# Editing a nanobody against a universal stress protein

The target is a nucleotide-binding universal stress protein of the UspA family from Helcobacillus massiliensis.

Target sequence: MAVVAAYAPGEQGDAALRAAVREAHQRQSDLVIISHAYHHPDHGLTHAERAEATRALHRIAAGFSPEIRRYLESLELVIDESSDINVGDRLNEIAERRGAELLIVGLRRKSLTGKLNLGQAVRKLILGAPCPVLVVKPDEVSAA

Starting nanobody, numbered sequentially along its chain: EVQLVESGGGLVQAGGSLRLSCVASGISTTLKFAAWYRQPPGNERDWVATILKSDTFYADSVKGRFTVSRDNAKNTLYLQMNSLEPEDTATYYCWDVLDAIWGQGTLVTVSS

Predicted starting complex, target first:
Amino acid sequence: MAVVAAYAPGEQGDAALRAAVREAHQRQSDLVIISHAYHHPDHGLTHAERAEATRALHRIAAGFSPEIRRYLESLELVIDESSDINVGDRLNEIAERRGAELLIVGLRRKSLTGKLNLGQAVRKLILGAPCPVLVVKPDEVSAA
Amino acid sequence: EVQLVESGGGLVQAGGSLRLSCVASGISTTLKFAAWYRQPPGNERDWVATILKSDTFYADSVKGRFTVSRDNAKNTLYLQMNSLEPEDTATYYCWDVLDAIWGQGTLVTVSS
């Protein structure tokens, strides 16, 4: 059984990672982080997209106790390089194959209105998820 | 205290190679989730490479030229640096998830 988190760059991604680490540790479950390396038609994948999840993990690790940091040594990082595929359906497929008991996703804040945005991908993820979904609000600094 | 001790730096001409070592001392680290960073003179510390279990990840600027590896028996992390360029000049640091601390680093100077 695994806690699976969908990572996207930004504060919503860091929030999702923090929640996933805490939930997986509490459950003593496997921890799987899925990073979707978006492939734009006009340019190929860049190392920056692949690297964003690892940079985020390095950034958040210092905020955890040594016990939790030791738990991070067993995490699995999945880089999904598919293009033109609905991200929500893709994330649900990966979560199912990993035997997810919990799927964690962060909400992005709309820049124009400041409102939280569920987005089409997250809606499809929630409706099709093989397990309960934890939706995490973004945070500007380390959150409660 | 637990320490990560970097070594292997030095002065090298552009196009040359160096192998950096990071020896973990103390009881806490296994180097299963570890990384190399570098700090160019007058700049911030910048990510270079990560090893996570059997997977490796690299910054675009070093991909294809640098290789990170681990020797569990020696509790040592390595960074093989080939085709060195002047912009690779920096103090190189290793990082491990268990300690989340920085060592003194090892200086690499690449001359043109």

All structures and binding changes here are computational predictions, not laboratory observations.

## Variant 1

Changing the binder's phenylalanine 33 to tyrosine, leucine 52 to glycine and leucine 98 to methionine is predicted to be very unfavorable for binding. The starting design stays.

Originally, Phe33 in CDR1 rests against the target's Leu57, His58, Leu72 and Leu75. Leu52 in CDR2 also meets Leu75, while Leu98 in CDR3 lies along the target helix carrying Arg69, Arg70 and Glu73. All three binding loops change at once, and the variant has no reliable pose to show which edit matters.

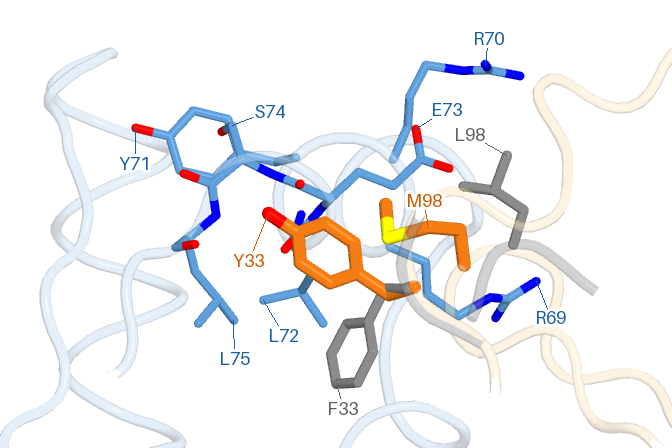
Tyr33 and Met98 overlaid on the earlier pose near target Arg69 to Leu75, with old side chains gray, new ones orange and target residues blue. These views use one predicted model apiece and draw its polar contacts as dashes; the text goes by what most predictions agree on, which may be fewer bonds.

## Variant 2

Alanine 35 to isoleucine, leucine 52 to isoleucine and alanine 100 to lysine presumably make the binder far inferior to the starting design.

Again, the model cannot place the binder with confidence. Ala35 only grazes the target's His58, so a branched replacement might crowd it. Ala100 sits against the target's Arg69, where lysine could bring two positive charges together. Both explanations are guesses.

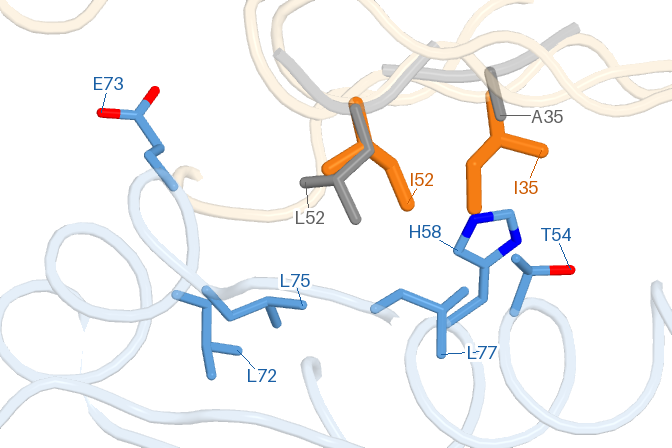
Ile52 and Ile35 overlaid on the earlier pose near target His58, Leu72 and Leu75.

## Variant 3

With valine 97 to alanine and leucine 98 to phenylalanine, predicted binding is much weaker than in the starting design.

Val97 touches the target's Leu72 and makes a backbone hydrogen bond to its Arg69. Alanine keeps neither contact. Phe98 retains its own backbone bond to Arg69, but leaves the target's Glu73 and leans on Pro66 and Arg70. The loss of nonpolar packing at position 97 may be part of the cost.

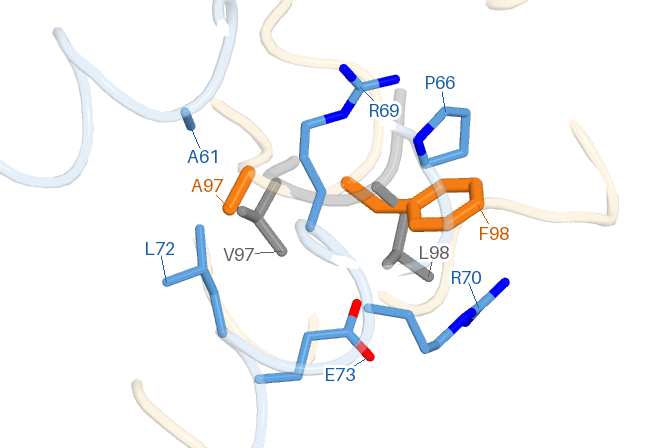
Phe98 and Ala97 near target Pro66, Arg69, Arg70 and Leu72.

## Variant 4

When phenylalanine 57 to tryptophan and valine 97 to leucine are introduced, modelled binding is greatly weakened. Neither is kept.

The binder's Phe57 contacts the target's Thr54 and Leu77, whereas the bulkier tryptophan meets Arg50 instead. Leu97 still reaches the target's Leu72 but loses the backbone bond to Arg69. The binder's Phe33 also comes away from His58 and Leu72, so the disturbance seems to spread beyond the edited sites.

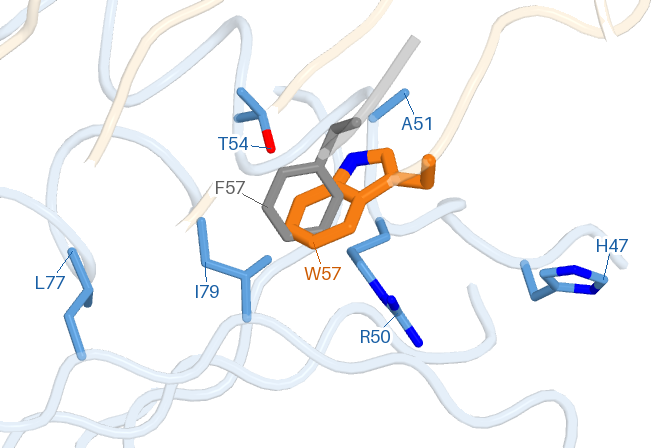
Trp57 among target Arg50, Thr54 and Leu77.

## Variant 5

The computed verdict on alanine 35 to leucine, leucine 98 to aspartate and alanine 100 to leucine is much worse binding. The starting design remains the best so far.

No trustworthy pose emerges. Aspartate would put a negative charge where Leu98 touches the target's Glu73, and both new leucines need more room than the alanines they replace. Any of the three could be responsible.

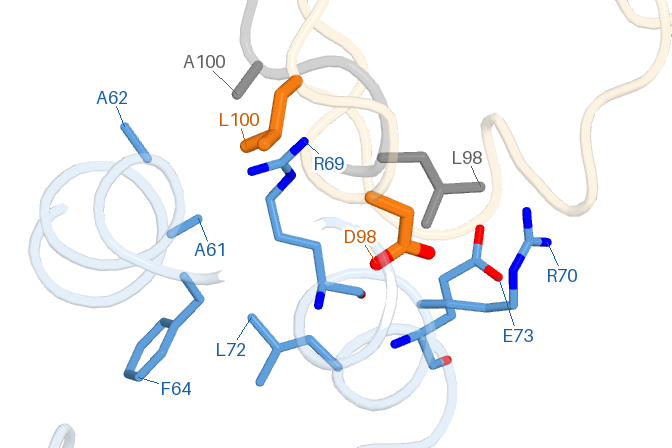
Asp98 and Leu100 overlaid on the earlier pose near target Ala62, Arg69 and Glu73.

## Variant 6

If you change leucine 31 to phenylalanine and alanine 100 to valine, predicted binding goes up. Both edits carry forward.

Val100 keeps alanine's contact with the target's Arg69 and adds Ala62, suggesting that a compact nonpolar branch suits this spot. Leu31 only brushes the target's Glu73, and Phe31 has no lasting contact, though it could influence the loop's shape. Elsewhere, the binder's Trp95 gains a hydrogen bond to the target's His58.

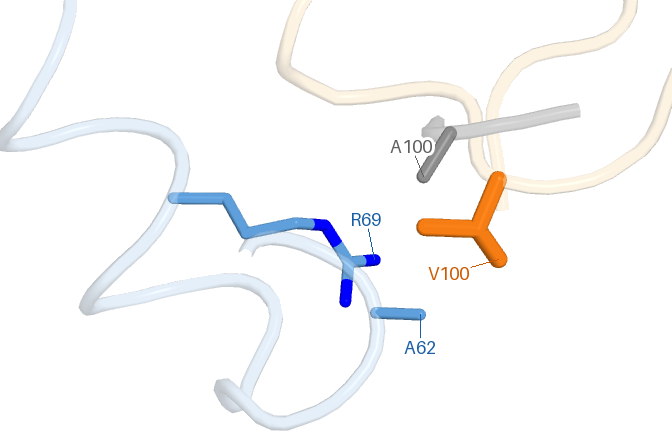
Val100 beside target Ala62 and Arg69.

## Variant 7

Changing lysine 32 to asparagine and lysine 53 to arginine is predicted to be neutral for binding, so the best design so far stands.

Asn32 stays against the target's Glu73 and adds a hydrogen bond to its backbone. Lys53 has no steady partner in the current design, while Arg53 bonds to the target backbone at Leu72 and Leu75. Lost packing by the binder's Phe33 and Tyr37 may offset these gains.

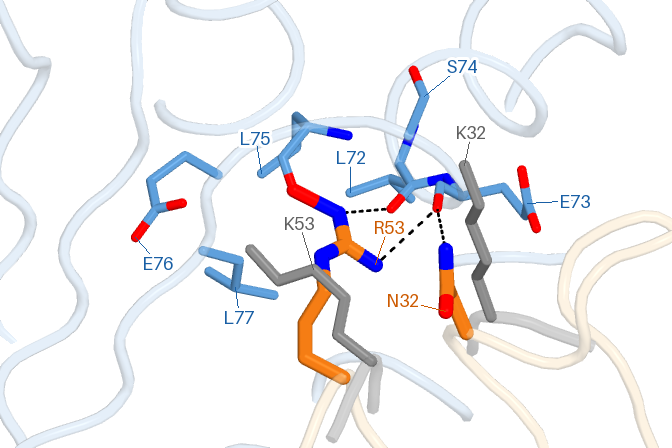
Arg53 and Asn32 along target Leu72 to Leu77.

## Variant 8

Threonine 30 to histidine, leucine 52 to tryptophan and tyrosine 58 to valine presumably leave the binder far behind the best design so far. All are dropped.

Trp52 keeps leucine's contacts with the target's Leu75 and Leu77 and adds Leu57. However, His30 loses threonine's hydrogen bond to the target's Glu73, and Val58 loses the backbone bond to its His47. The binder's Phe33 also leaves Leu75, perhaps displaced by the large new ring.

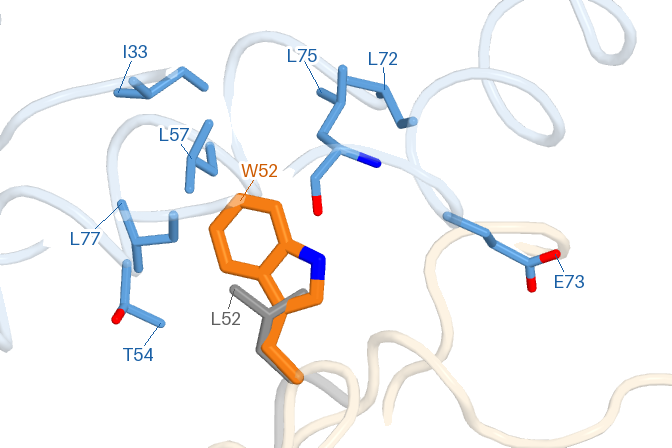
Trp52 near target Leu57, Leu75 and Leu77.

## Variant 9

With phenylalanine 57 to tyrosine, tyrosine 58 to phenylalanine and leucine 98 to glycine, modelled binding is about equivalent to the best design so far, which stays.

Tyr57 holds on to the target's Arg50 and Ala51 but not Leu77, and Phe58 gives up the backbone bond to His47. Gly98 sheds leucine's packing against the target's Arg69 and Arg70 while preserving the backbone bond to Arg69. Neither the leucine side chain nor the His47 bond appears essential here.

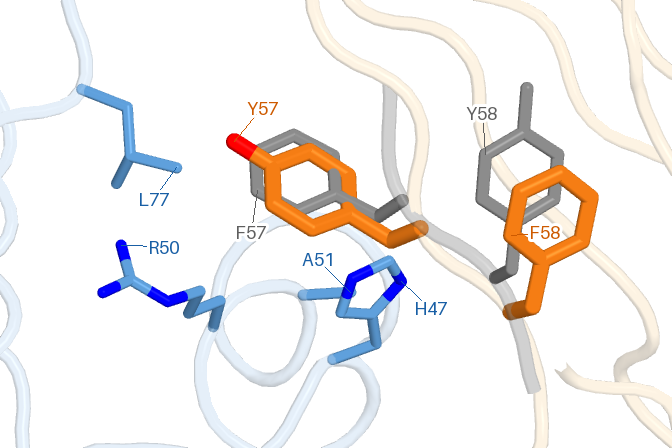
Tyr57 and Phe58 near target His47, Arg50 and Ala51.

## Variant 10

Introducing phenylalanine 57 to leucine and valine 97 to phenylalanine improves predicted binding. This becomes the best design so far.

Phe97 retains valine's Leu72 contact and backbone bond to Arg69, and now packs against the target's Ala61 and Arg69 too. Its ring plausibly fills nonpolar space between the two target helices. Leu57 gives up Ala51 and Leu77, touching only the target's Arg50. Nearby, the binder's Asp55 forms a salt bridge with Arg50 and its Ser54 bonds to Glu76, so either edit could be helping.

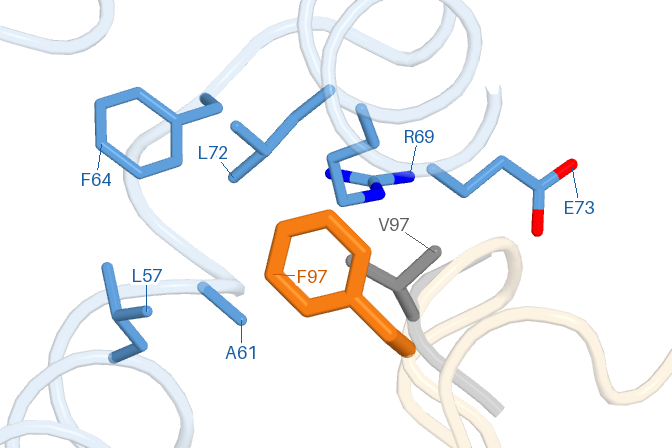
Phe97 among target Ala61, Arg69 and Leu72.

## Variant 11

For leucine 52 to histidine and leucine 57 to tyrosine, the computed verdict is sharply worsened binding. The pair is discarded.

His52 keeps the target's Leu77 and trades Ile79 for a hydrogen bond to the Leu72 backbone. Tyr57 picks up Ile79 alongside Arg50. Meanwhile, the binder's Ser54 and Asp55 lose their new polar contacts, and its Asp96 approaches the similarly charged target Glu73. These indirect changes may contribute.

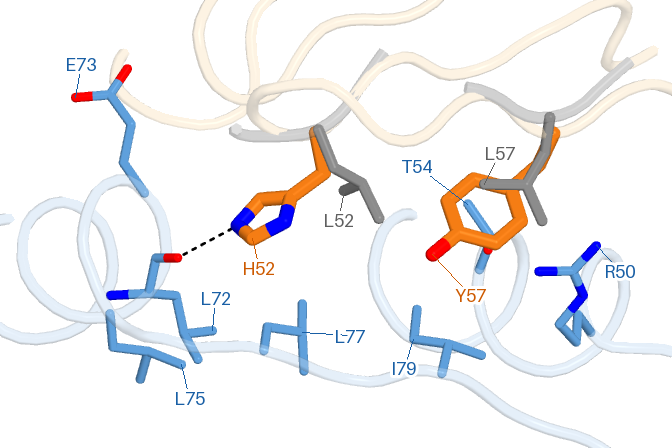
His52 and Tyr57 near target Arg50, Leu72, Leu77 and Ile79.

## Variant 12

Change serine 54 to alanine and valine 100 to tyrosine, and predicted binding goes down steeply. Neither edit survives.

Ala54 lacks the hydroxyl that bonds to the target's Glu76. Tyr100 touches the same target residues as valine, Ala61, Ala62 and Arg69, but the binder shifts and its Trp95 leaves Ala61. The ring may be too large for this site.

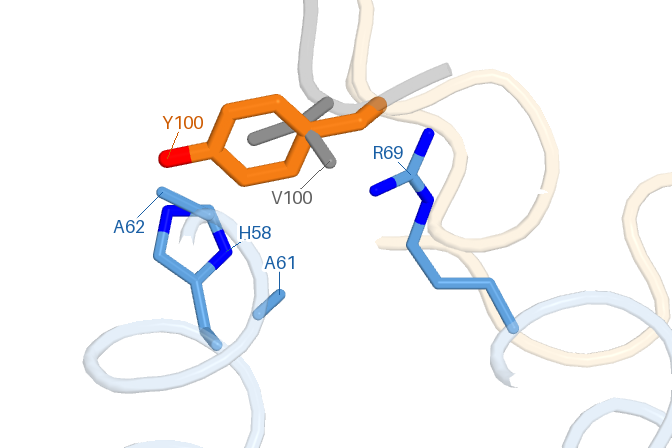
Tyr100 beside target Ala61, Ala62 and Arg69.

## Variant 13

Changing serine 54 to glycine and phenylalanine 97 to tyrosine is expected to be highly unfavorable for binding. The best design so far is unchanged.

Gly54 also loses the bond to the target's Glu76. Tyr97 abandons the target's Ala61, Leu72 and the backbone bond to Arg69, lying along Arg69, Arg70 and Glu73 and hydrogen bonding to the last. Its hydroxyl may be unwelcome in the nonpolar space that phenylalanine fills.

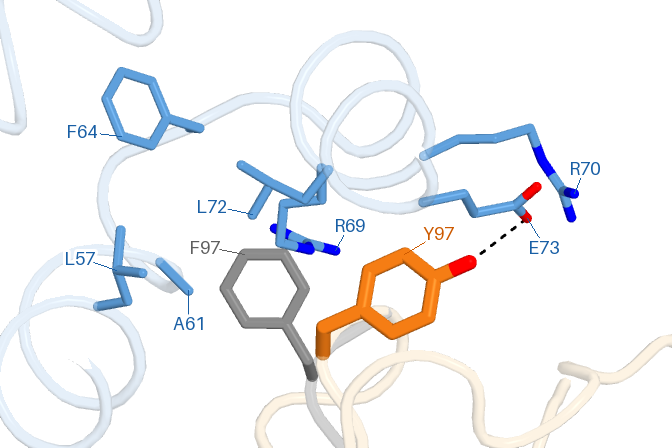
Tyr97 near target Arg69, Arg70, Leu72 and Glu73.

## Variant 14

Phenylalanine 33 to tyrosine, leucine 52 to histidine and aspartate 99 to leucine presumably make the binder superior to the best design so far. All three are kept.

Tyr33 still packs against the target's His58, adds a hydrogen bond to it and swaps Leu57 for Leu77. His52 again bonds to the target's Leu72 backbone and touches Leu77. Position 99 has no steady contact before or after, though the edit removes a negative charge. The binder's Asp46 gains a salt bridge with the target's Arg55, while its Ser54 loses the Glu76 bond, which therefore seems dispensable.

Tyr33 and His52 each appeared in an earlier setback, so their value may depend on the residues around them.

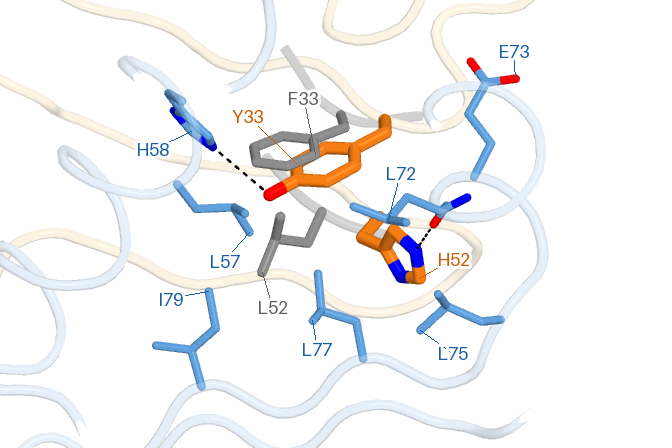
Tyr33 and His52 near target His58, Leu72 and Leu77.

## Variant 15

With threonine 56 to proline and leucine 57 to tyrosine, predicted binding is much weaker than in the best design so far. Both are left behind.

Neither residue at position 56 holds a target contact. Tyr57 adds the target's Ala51 to Arg50, while the binder's Lys53 leaves Glu73. These small changes do not explain such a large drop, though proline could be straining CDR2.

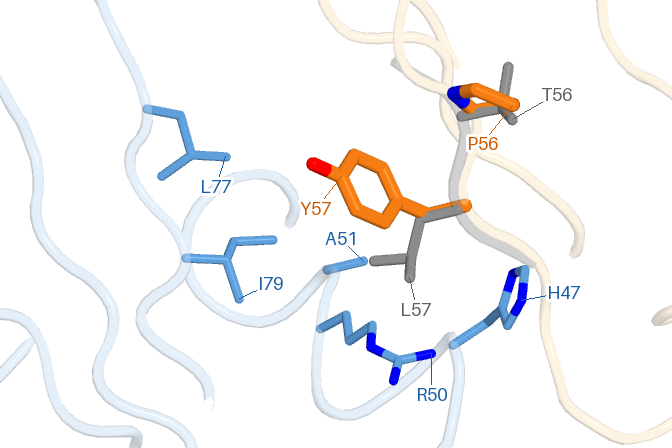
Tyr57 and Pro56 near target Arg50 and Ala51, with the old binder overlaid on the new pose.

## Variant 16

When tyrosine 33 to methionine and phenylalanine 97 to methionine are introduced, modelled binding is weakened. Both rings stay.

Met33 loses the hydrogen bond and packing with the target's His58 and only skims its surroundings. Met97 reaches more widely than phenylalanine, adding the target's Leu57 and Glu73 and a backbone bond to Arg69. That apparently cannot compensate, especially as the binder's His52 bond and Asp46 salt bridge also disappear.

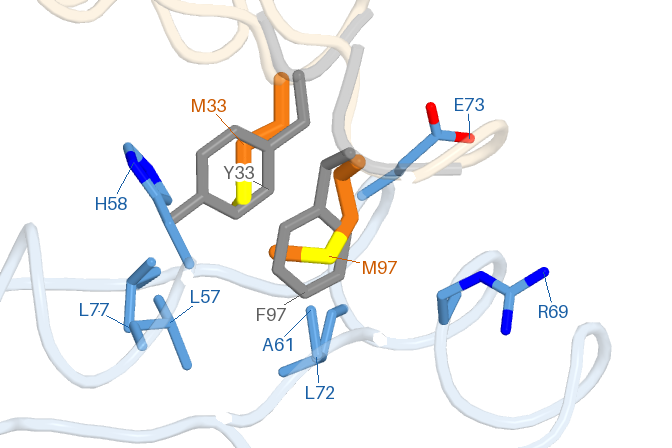
Met97 and Met33 near target Leu57, His58, Arg69 and Leu72.

## Variant 17

For phenylalanine 31 to methionine, aspartate 55 to asparagine and leucine 57 to tyrosine, the computed verdict is steady binding. The edits are not adopted.

Met31, like phenylalanine, stays clear of the target. Asn55 removes a negative charge near the target's Glu76, and Tyr57 exchanges packing on Arg50 for a hydrogen bond to the Leu77 backbone. Both look chemically reasonable, but together the edits bring no clear gain.

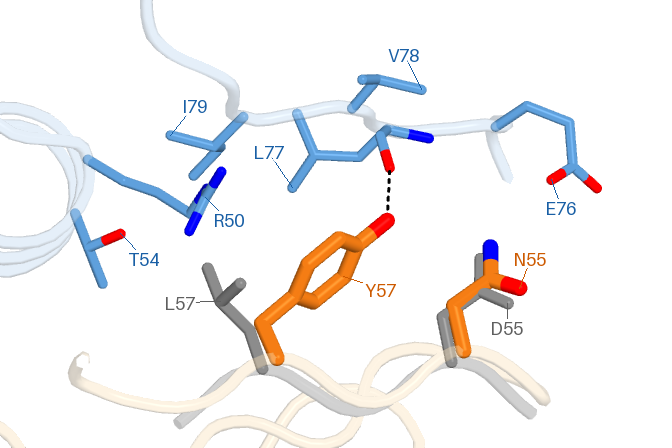
Tyr57 and Asn55 near target Arg50, Glu76 and Leu77.

## What this target wants

The best design overall is variant 14, with a confidently modelled interface and predicted binding far better than at the start. It carries Phe31, Tyr33, His52, Leu57, Phe97, Leu99 and Val100.

Final sequence: EVQLVESGGGLVQAGGSLRLSCVASGISTTFKYAAWYRQPPGNERDWVATIHKSDTLYADSVKGRFTVSRDNAKNTLYLQMNSLEPEDTATYYCWDFLLVIWGQGTLVTVSS

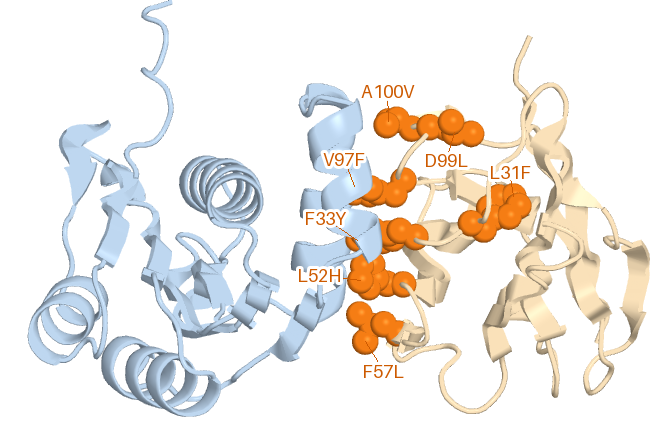
The final complex, with the target pale blue, the binder pale orange and side chains that differ from the start as orange spheres.

Because edits always came in groups, preferences at single positions are inferences. The predictions favor nonpolar CDR3 side chains against the target's Ala61, Ala62, Arg69 and Leu72: phenylalanine at binder position 97 and a compact valine at 100. Position 98 supplies a backbone bond to Arg69, with leucine or, in one combination, glycine.

The target's His58 is favored with aromatic neighbors, the binder's Tyr33, Tyr37 and Trp95, and both tyrosines hydrogen bond to it. The binder's His52 and Lys53 bond to exposed target backbone at Leu72, Ser74 and Leu75, and Lys53 also pairs with Glu76. Leu57 meets the target's Arg50, while framework residues Asp46 and Trp47 engage its Arg55.

The predictions argue for caution with larger residues at binder positions 35 and 100, tryptophan at 52 or 57, proline at 56, aspartate at 98, and trading away the ring at 33 or the phenylalanine at 97. Tyrosine at 57 never features in an improvement. Above all, they favor added contacts that leave the existing packing around the target's His58, Arg69 and Leu72 largely intact.